Scientist: The target is an anti-sigma factor antagonist from a Gammaproteobacteria bacterium. What is its site like?

Colleague: It spans helices and loops, with hydrophobic side chains among serines and charged residues. All structures and binding changes here are computed from modelled interfaces, not measured.

Scientist: The target sequence is: MTVWRTRNEPDRHRARRSNARHATPAVLGLTCRQEAPMEIATERDGGTLLLTVSGRIDGLNAHEFQDSATGAIEDADGHVILDFENVSYISSAGLRAVLLIAKTVRERHAQFAVCSLTKLVDEVFRISGFDNIVPIHETRAAAVAAAQR

The starting minibinder, of 85 residues, is: PLSAEEVVRRFEELAKEIVEEDERGGGESKLALGERHVRRFEEEFPLDEEEFFAYQDKAFEEALKEGRLREAAVLVAVLIYVFQQ

Computed backbone of the complex, before any changes:
Amino acid sequence: MTVWRTRNEPDRHRARRSNARHATPAVLGLTCRQEAPMEIATERDGGTLLLTVSGRIDGLNAHEFQDSATGAIEDADGHVILDFENVSYISSAGLRAVLLIAKTVRERHAQFAVCSLTKLVDEVFRISGFDNIVPIHETRAAAVAAAQR
Amino acid sequence: PLSAEEVVRRFEELAKEIVEEDERGGGESKLALGERHVRRFEEEFPLDEEEFFAYQDKAFEEALKEGRLREAAVLVAVLIYVFQQ
């Protein structure tokens, strides 16, 4: 199932009318109200893969999020950065997906980090010790600089 | 037999209890708090992986929306503990 268009898991029908308005009926039936569809944009520079995630990550799309992120990784990528600047919400299912992505990156012998978390989520991560498992940077620039060291 | 809603409420209550115990000077690592939650939940309920993650997801959303950061953090510690098993 392609990450963005098809899972029974959960496309939506509204908040941003571009790609989401052709969402499958099953996904539309599961969500009464939607923000923009979850999307991942990729960029590469110097052995660093930057994944910019947008929208909402919840139990309906967490598998799609994981599959899309891991499917974007190529053998030459020595660092993978997941940028949450445009993420409006992440559930615990989304956090589990982040842990699974980190495991995949580690299995490929690459480095993984996240950046641009909201202050609320960042604080929860620090209190819980999530930051001991997944390196966290405040900004994209900081994450990229760390990857180039 | 408890409803799914009642089980989720008990899942949330356990997180609150663990936060309160830790505030009284528990001093344990955050991973230990996650393990404690799982062990106590298992004493009361059969563990079904799909149901467990559904309870986790609902409890986390509620805690985060209400600004209950220490409870949300215990719930993330639960997730980390389960992930590492």

Would a candidate with the binder swaps Asp48Glu and Val82Asp be preferred over this start?

Colleague: No, the start is predicted to bind far better. Neither loop position 48 nor position 82 in helix 4 touches the target steadily, before or after. Yet the binder shifts, separating its Phe60 from target Leu95 and its Leu79 from target Leu99. Direct contacts don't explain why.

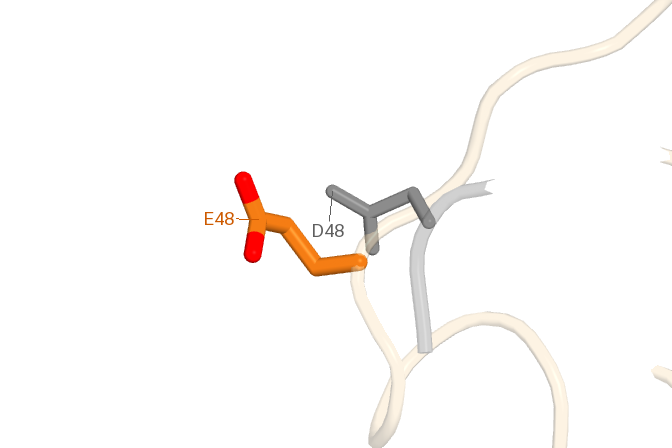
Asp48Glu is shown with no target residue near enough to draw; close-ups have the old side chain gray, the new one orange and target residues blue. Each close-up shows one of several predicted models, with close polar atoms joined by dashes; some don't hold up in repeat predictions, and the text doesn't count them.

Scientist: Does the candidate with Lys30Tyr, Phe53Gln, Asp57Met and Leu79Glu lose affinity?

Colleague: Yes, predicted affinity falls sharply, and no reliable pose emerges. In the start, binder Asp57 in helix 3 hydrogen-bonds to target Ser91, Ser92 and Ala93, while Leu79 in helix 4 rests against target Leu95, Arg96 and Leu99. Methionine cannot reproduce those bonds, and glutamate puts charge near leucines. Either could hurt, as could disturbing binder Lys30 or Phe53, which also touch the target.

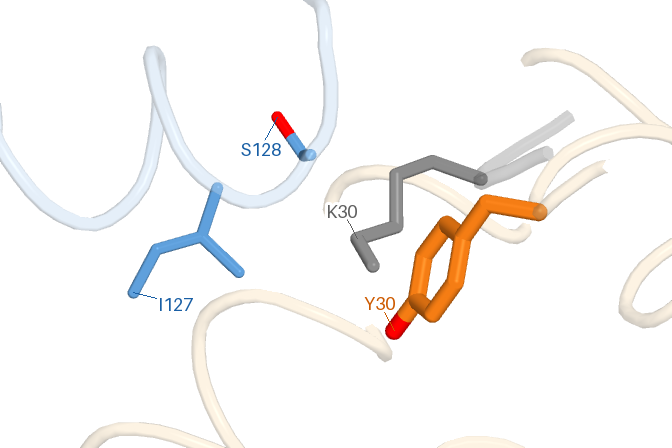
Lys30Tyr is laid onto the earlier pose beside target Ile127 and Ser128.

Scientist: With Lys30Glu and Ala72Phe, is binding tighter or looser than for the running best?

Colleague: Much looser, by prediction. Lys30 in binder helix 2 originally lies against target Ile127 and Ser128, and Ala72 in helix 4 against target Val124. A phenyl ring may not fit where a methyl group sits, but this candidate cannot be placed with confidence, so its contacts are unknown.

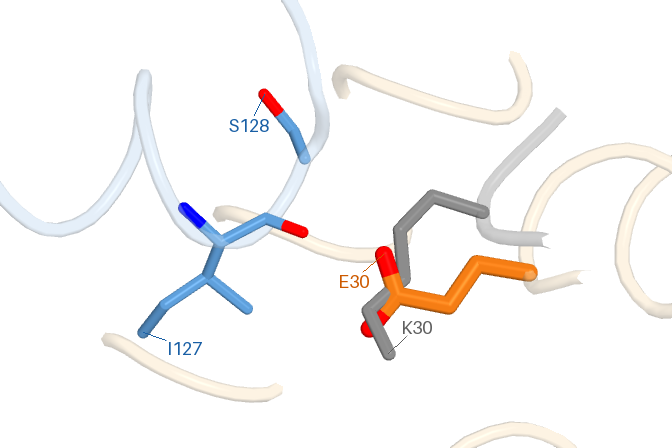
Lys30Glu is overlaid on the earlier pose with target Ile127 and Ser128.

Scientist: Would Asp57Glu, Leu69Phe, Leu79Asp and Ile80Thr together be preferred?

Colleague: No, the running best is expected to bind far better, and the candidate has no dependable pose. Binder Leu79 and Ile80 normally cover a patch including target Leu95, Leu99, Phe130 and Ile133, which probably suits polar replacements poorly. The longer acid at 57 and the ring at 69 could also contribute.

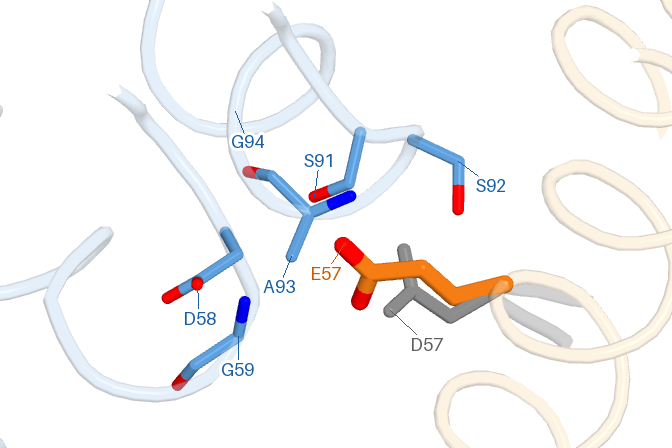
Asp57Glu is laid onto the earlier pose near target Gly59, Ser91, Ser92 and Ala93.

Scientist: Does the Leu69Val and Ala77Val candidate lose affinity?

Colleague: No, it gains predicted affinity and becomes the running best, so both helix 4 swaps carry forward. Leu69 touches target Leu120, Glu123 and Val124, whereas valine keeps only Glu123. At 77, alanine only grazes target Ser128, while valine settles against it, perhaps filling a gap. Binder Gln56 also gains a hydrogen bond to target Ser92, though binder Glu61 loses its salt bridge to target Arg56. Neither swap can be credited alone.

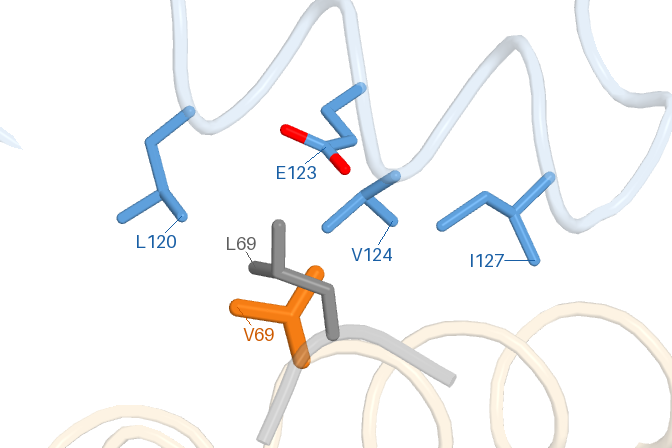
Leu69Val is shown with target Leu120, Glu123, Val124 and Ile127.

Scientist: Do Glu42Leu and Phe53Leu make binding tighter or looser?

Colleague: Far looser in the model. Position 42 in helix 2 goes from no steady contact to touching target Trp4, and position 53 in helix 3 still meets target Arg96. But the pose moves, and binder Gln56 loses its bond to target Ser92. Leucine may be a poor substitute for a flat ring against arginine.

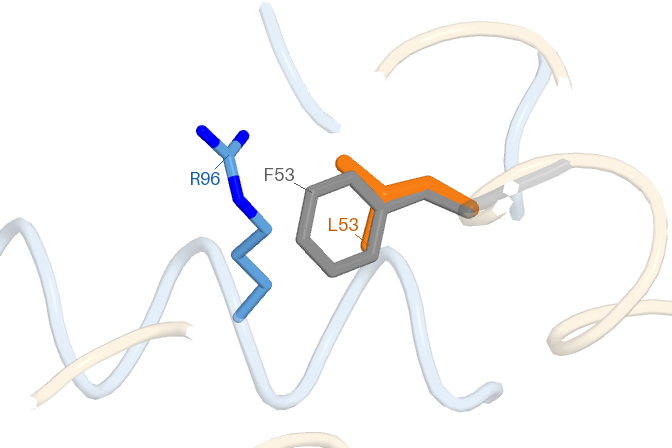
Phe53Leu is shown by target Arg96, with the old binder laid onto the new pose.

Scientist: Would Phe53Leu paired with Ala73Met be preferred over the running best?

Colleague: No, the running best has much stronger computed binding. Position 53 keeps target Arg96, and position 73 in helix 4 keeps target Val124 and Ile127, so the partners alone don't explain it. The binder does shift, perhaps because methionine needs more room or because the ring at 53 is again missing.

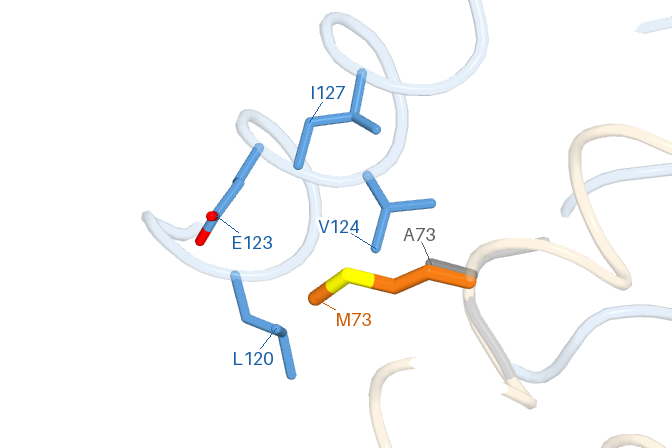
Ala73Met is shown near target Val124 and Ile127, with the old binder laid onto the new pose.

Scientist: Is affinity lost with Leu64Ile and Val76Glu?

Colleague: Yes, the predicted loss is large. Position 64 in helix 3 keeps target Leu120 and adds Tyr89. Val76 in helix 4 sits among target Leu95, Val124, Ser128 and Phe130; glutamate keeps only Leu95 of these and hydrogen-bonds to target Ser92, which loses a bond from binder Asp57. The charge probably sacrifices hydrophobic packing while competing for an already satisfied partner.

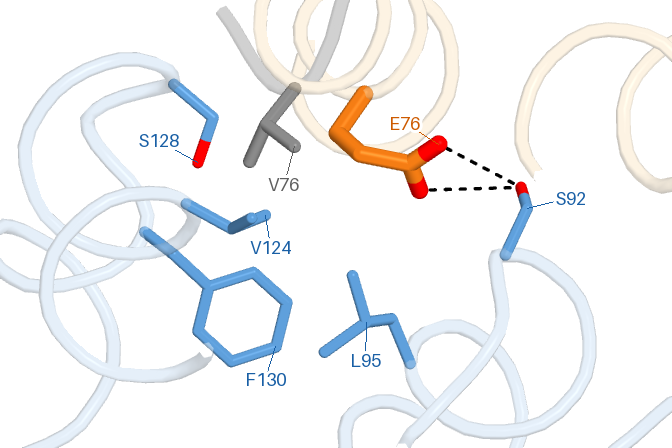
Val76Glu is shown among target Ser92, Leu95, Val124, Ser128 and Phe130.

Scientist: Does a candidate with Ala73Tyr and Ile80Trp hold the target more tightly or more loosely?

Colleague: Much more loosely, the prediction says. Tyrosine at 73 keeps target Val124 but leaves Ile127, reaching Ser91, Leu95 and the Ile90 backbone. Tryptophan at 80 trades target Phe130 for Leu99. The pose changes, and binder Lys30, Leu64 and Val69 lose contacts, suggesting that the large rings push helix 4 out of place.

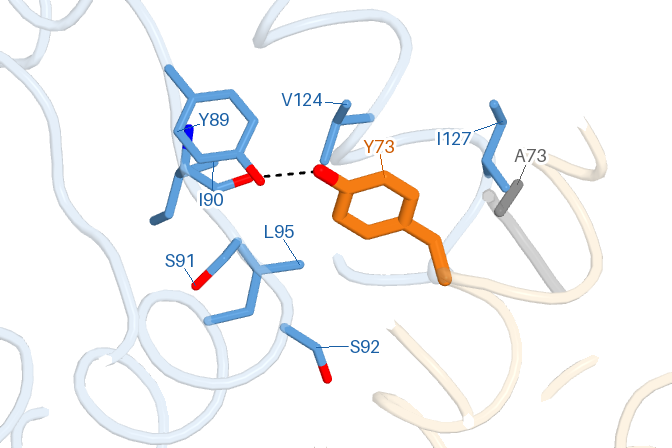
Ala73Tyr is shown with target Ile90, Ser91, Leu95, Val124 and Ile127.

Scientist: Would Leu79Val with Ile80Trp be preferred?

Colleague: No, the running best is modelled to bind far better. The shorter valine at 79 keeps target Arg96 and meets Ser92, but gives up Leu95 and Leu99. Tryptophan leaves target Ile133 for Leu99 and Leu100. In the shifted pose, binder Asp57 loses its bond to the target Ser92 backbone. Shape seems to matter here, since both replacements are hydrophobic.

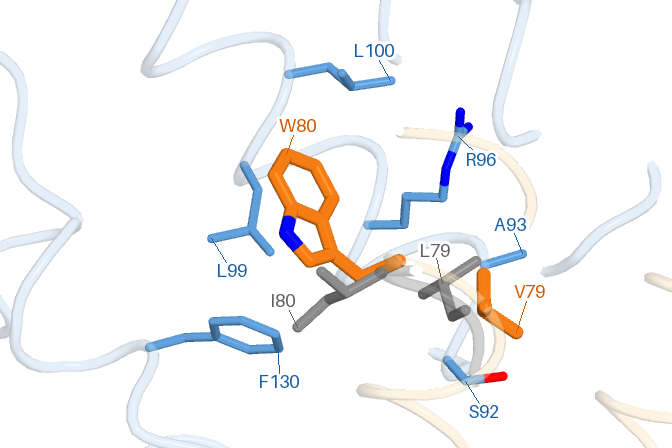
Leu79Val and Ile80Trp are shown near target Ser92, Arg96, Leu99, Leu100 and Phe130, with the old binder laid onto the new pose.

Scientist: Does Asp57Asn with Ile80Trp cost affinity?

Colleague: Yes, a great deal of predicted affinity. Asparagine keeps the bonds to target Ser91 and the backbone of Ser92 and Ala93, but loses the Ser92 side-chain bond. Tryptophan keeps target Ile133 and loses Phe130. Each candidate with Trp80 shifts and fares poorly, which casts suspicion on its bulk, though it never appears alone.

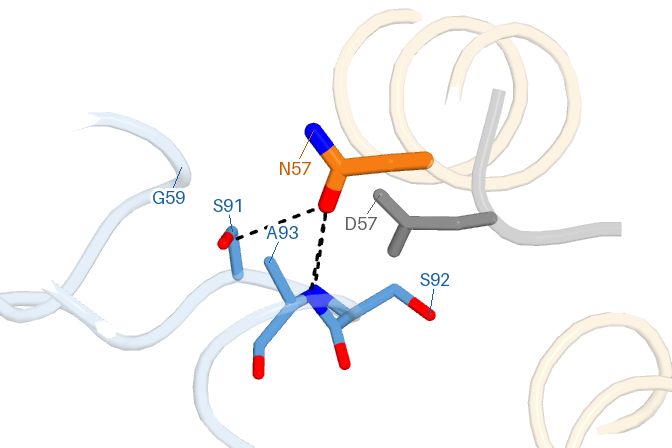
Asp57Asn is shown with target Gly59, Ser91, Ser92 and Ala93.

Scientist: Is binding tighter or looser with Val38Leu, Gln56His, Phe60Tyr and Phe83Tyr?

Colleague: Tighter, as computed, and all four swaps join the running best. Phe83 in helix 4 lies against target Leu99 and Leu100. Tyrosine keeps both, touches target Lys103, and hydrogen-bonds to target Arg106 and the Leu99 backbone. Adding a hydroxyl while keeping the ring plausibly suits this partly polar patch.

In helix 3, His56 preserves the bond to target Ser92, and Tyr60 still lies on target Ser91 and Ser92. Position 38 in helix 2 has no steady contact either way. The pose also shifts, bringing binder Glu49, Phe52 and Phe53 against target Trp4, so the gain may have several sources.

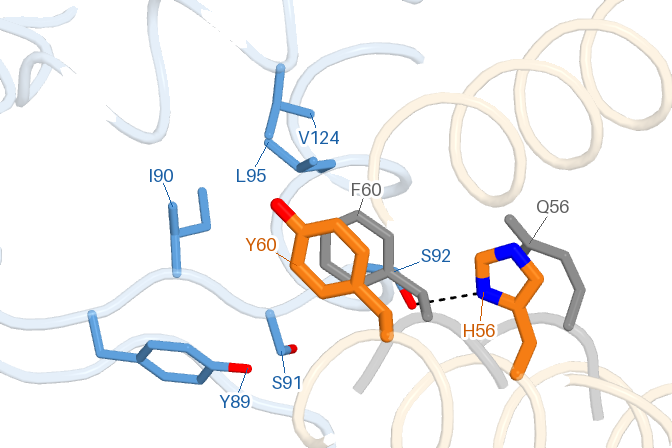
Phe60Tyr and Gln56His are shown near target Tyr89, Ser91, Ser92 and Leu95.

Scientist: Would Val69Ala with Tyr83Phe be preferred for engaging the target?

Colleague: No, the running best is predicted to bind better. Alanine at 69 still touches target Glu123. Phenylalanine at 83 retains the packing against target Leu99, Leu100 and Lys103, but the bonds to Arg106 and the Leu99 backbone disappear. That supports a role for the hydroxyl, although shrinking position 69 may also matter.

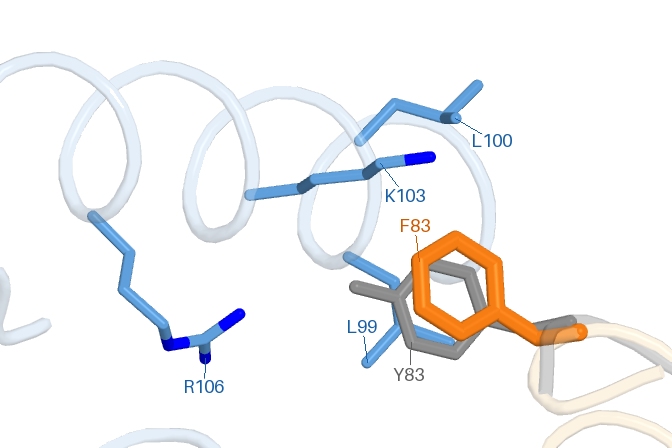
Tyr83Phe is shown with target Leu99, Leu100, Lys103 and Arg106.

Scientist: Does the candidate with Leu47Phe, Asp48Val, Phe53Trp and Val76Leu lose affinity?

Colleague: Yes, expected affinity drops steeply. In the binder loop, position 47 loses its backbone hydrogen bond to target Trp4, and 48 loses a faint touch there. Tryptophan at 53 keeps target Trp4 and Arg96. Leucine at 76 gains target Leu95 and Phe125 but leaves Phe130. The released loop or the added bulk could be responsible.

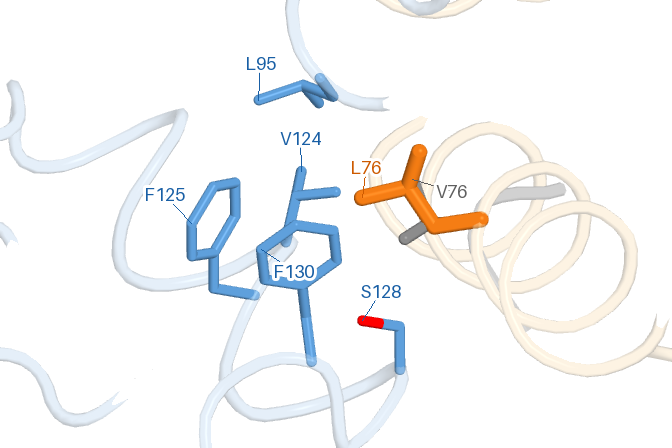
Val76Leu is shown among target Leu95, Val124, Phe125, Ser128 and Phe130.

Scientist: Do Glu49Met and Glu61Trp tighten or loosen binding?

Colleague: They loosen it, in the prediction. Both helix 3 glutamates form salt bridges in the running best, Glu49 with target Arg96 and Glu61 once again with target Arg56. Methionine only brushes target Trp4 and Arg96, tryptophan keeps just target Tyr89, and the pose shifts. Losing the charge pairing is a likely cause.

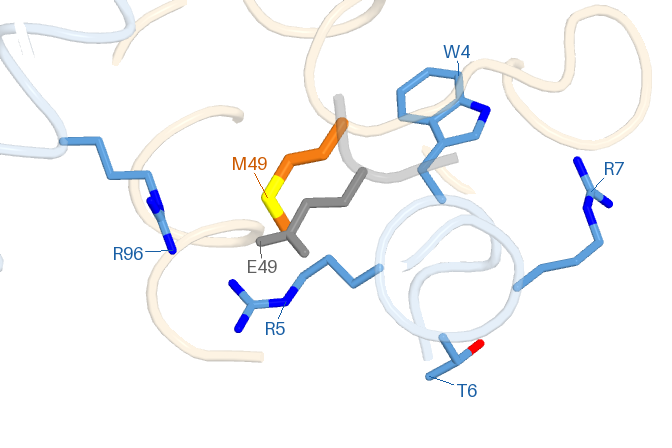
Glu49Met is shown near target Trp4, Arg7 and Arg96.

Scientist: Would Asp48Glu with Gln85Asn be preferred?

Colleague: No; predicted binding is about the same, so the running best stays. Binder Asp48 only skims target Trp4, and the terminal Gln85 skims target Val3 and Arg7. Neither replacement makes steady contact, so little seems at stake. This also suggests that Val82Asp caused the earlier loss when paired with Asp48Glu.

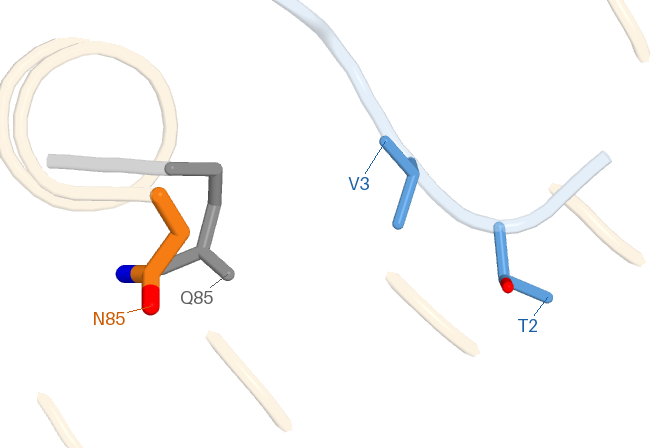
Gln85Asn is shown beside target Thr2 and Val3.

Scientist: Which design is best overall?

Colleague: The one carrying Val38Leu, Gln56His, Phe60Tyr, Leu69Val, Ala77Val and Phe83Tyr. It is predicted to bind far better than the start, with a confidently modelled interface. Its sequence is: PLSAEEVVRRFEELAKEIVEEDERGGGESKLALGERHLRRFEEEFPLDEEEFFAYHDKAYEEALKEGRVREAAVLVVVLIYVYQQ

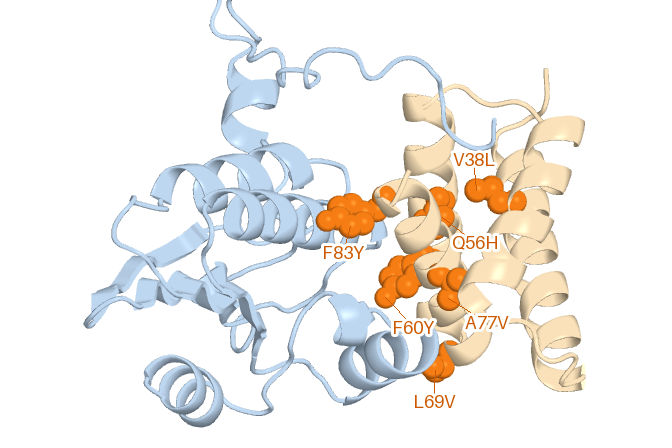
The whole final complex has the target pale blue and the binder pale orange, with side chains that differ from the start as orange spheres.

Scientist: What does this target want from a binder?

Colleague: The predictions favor an interface carried by binder helices 3 and 4, though grouped swaps leave individual roles inferred. On helix 3, they favor Asp57 and a hydrogen-bonding residue at 56 facing the target around Ser92, glutamates at 49 and 61 for target Arg96 and Arg56, and phenylalanines at 52 and 53 against target Trp4, which the binder backbone at 47 also holds.

On helix 4, they favor hydrophobic side chains of modest size: alanine at 72 and 73, valine at 69, 76 and 77, leucine at 79 and isoleucine at 80. Tyrosine at 83 combines packing with hydrogen bonds. They disfavor acids at 76, 79 and probably 82, extra bulk at 72, 73, 76 or 80, and removing the helix 3 salt bridges.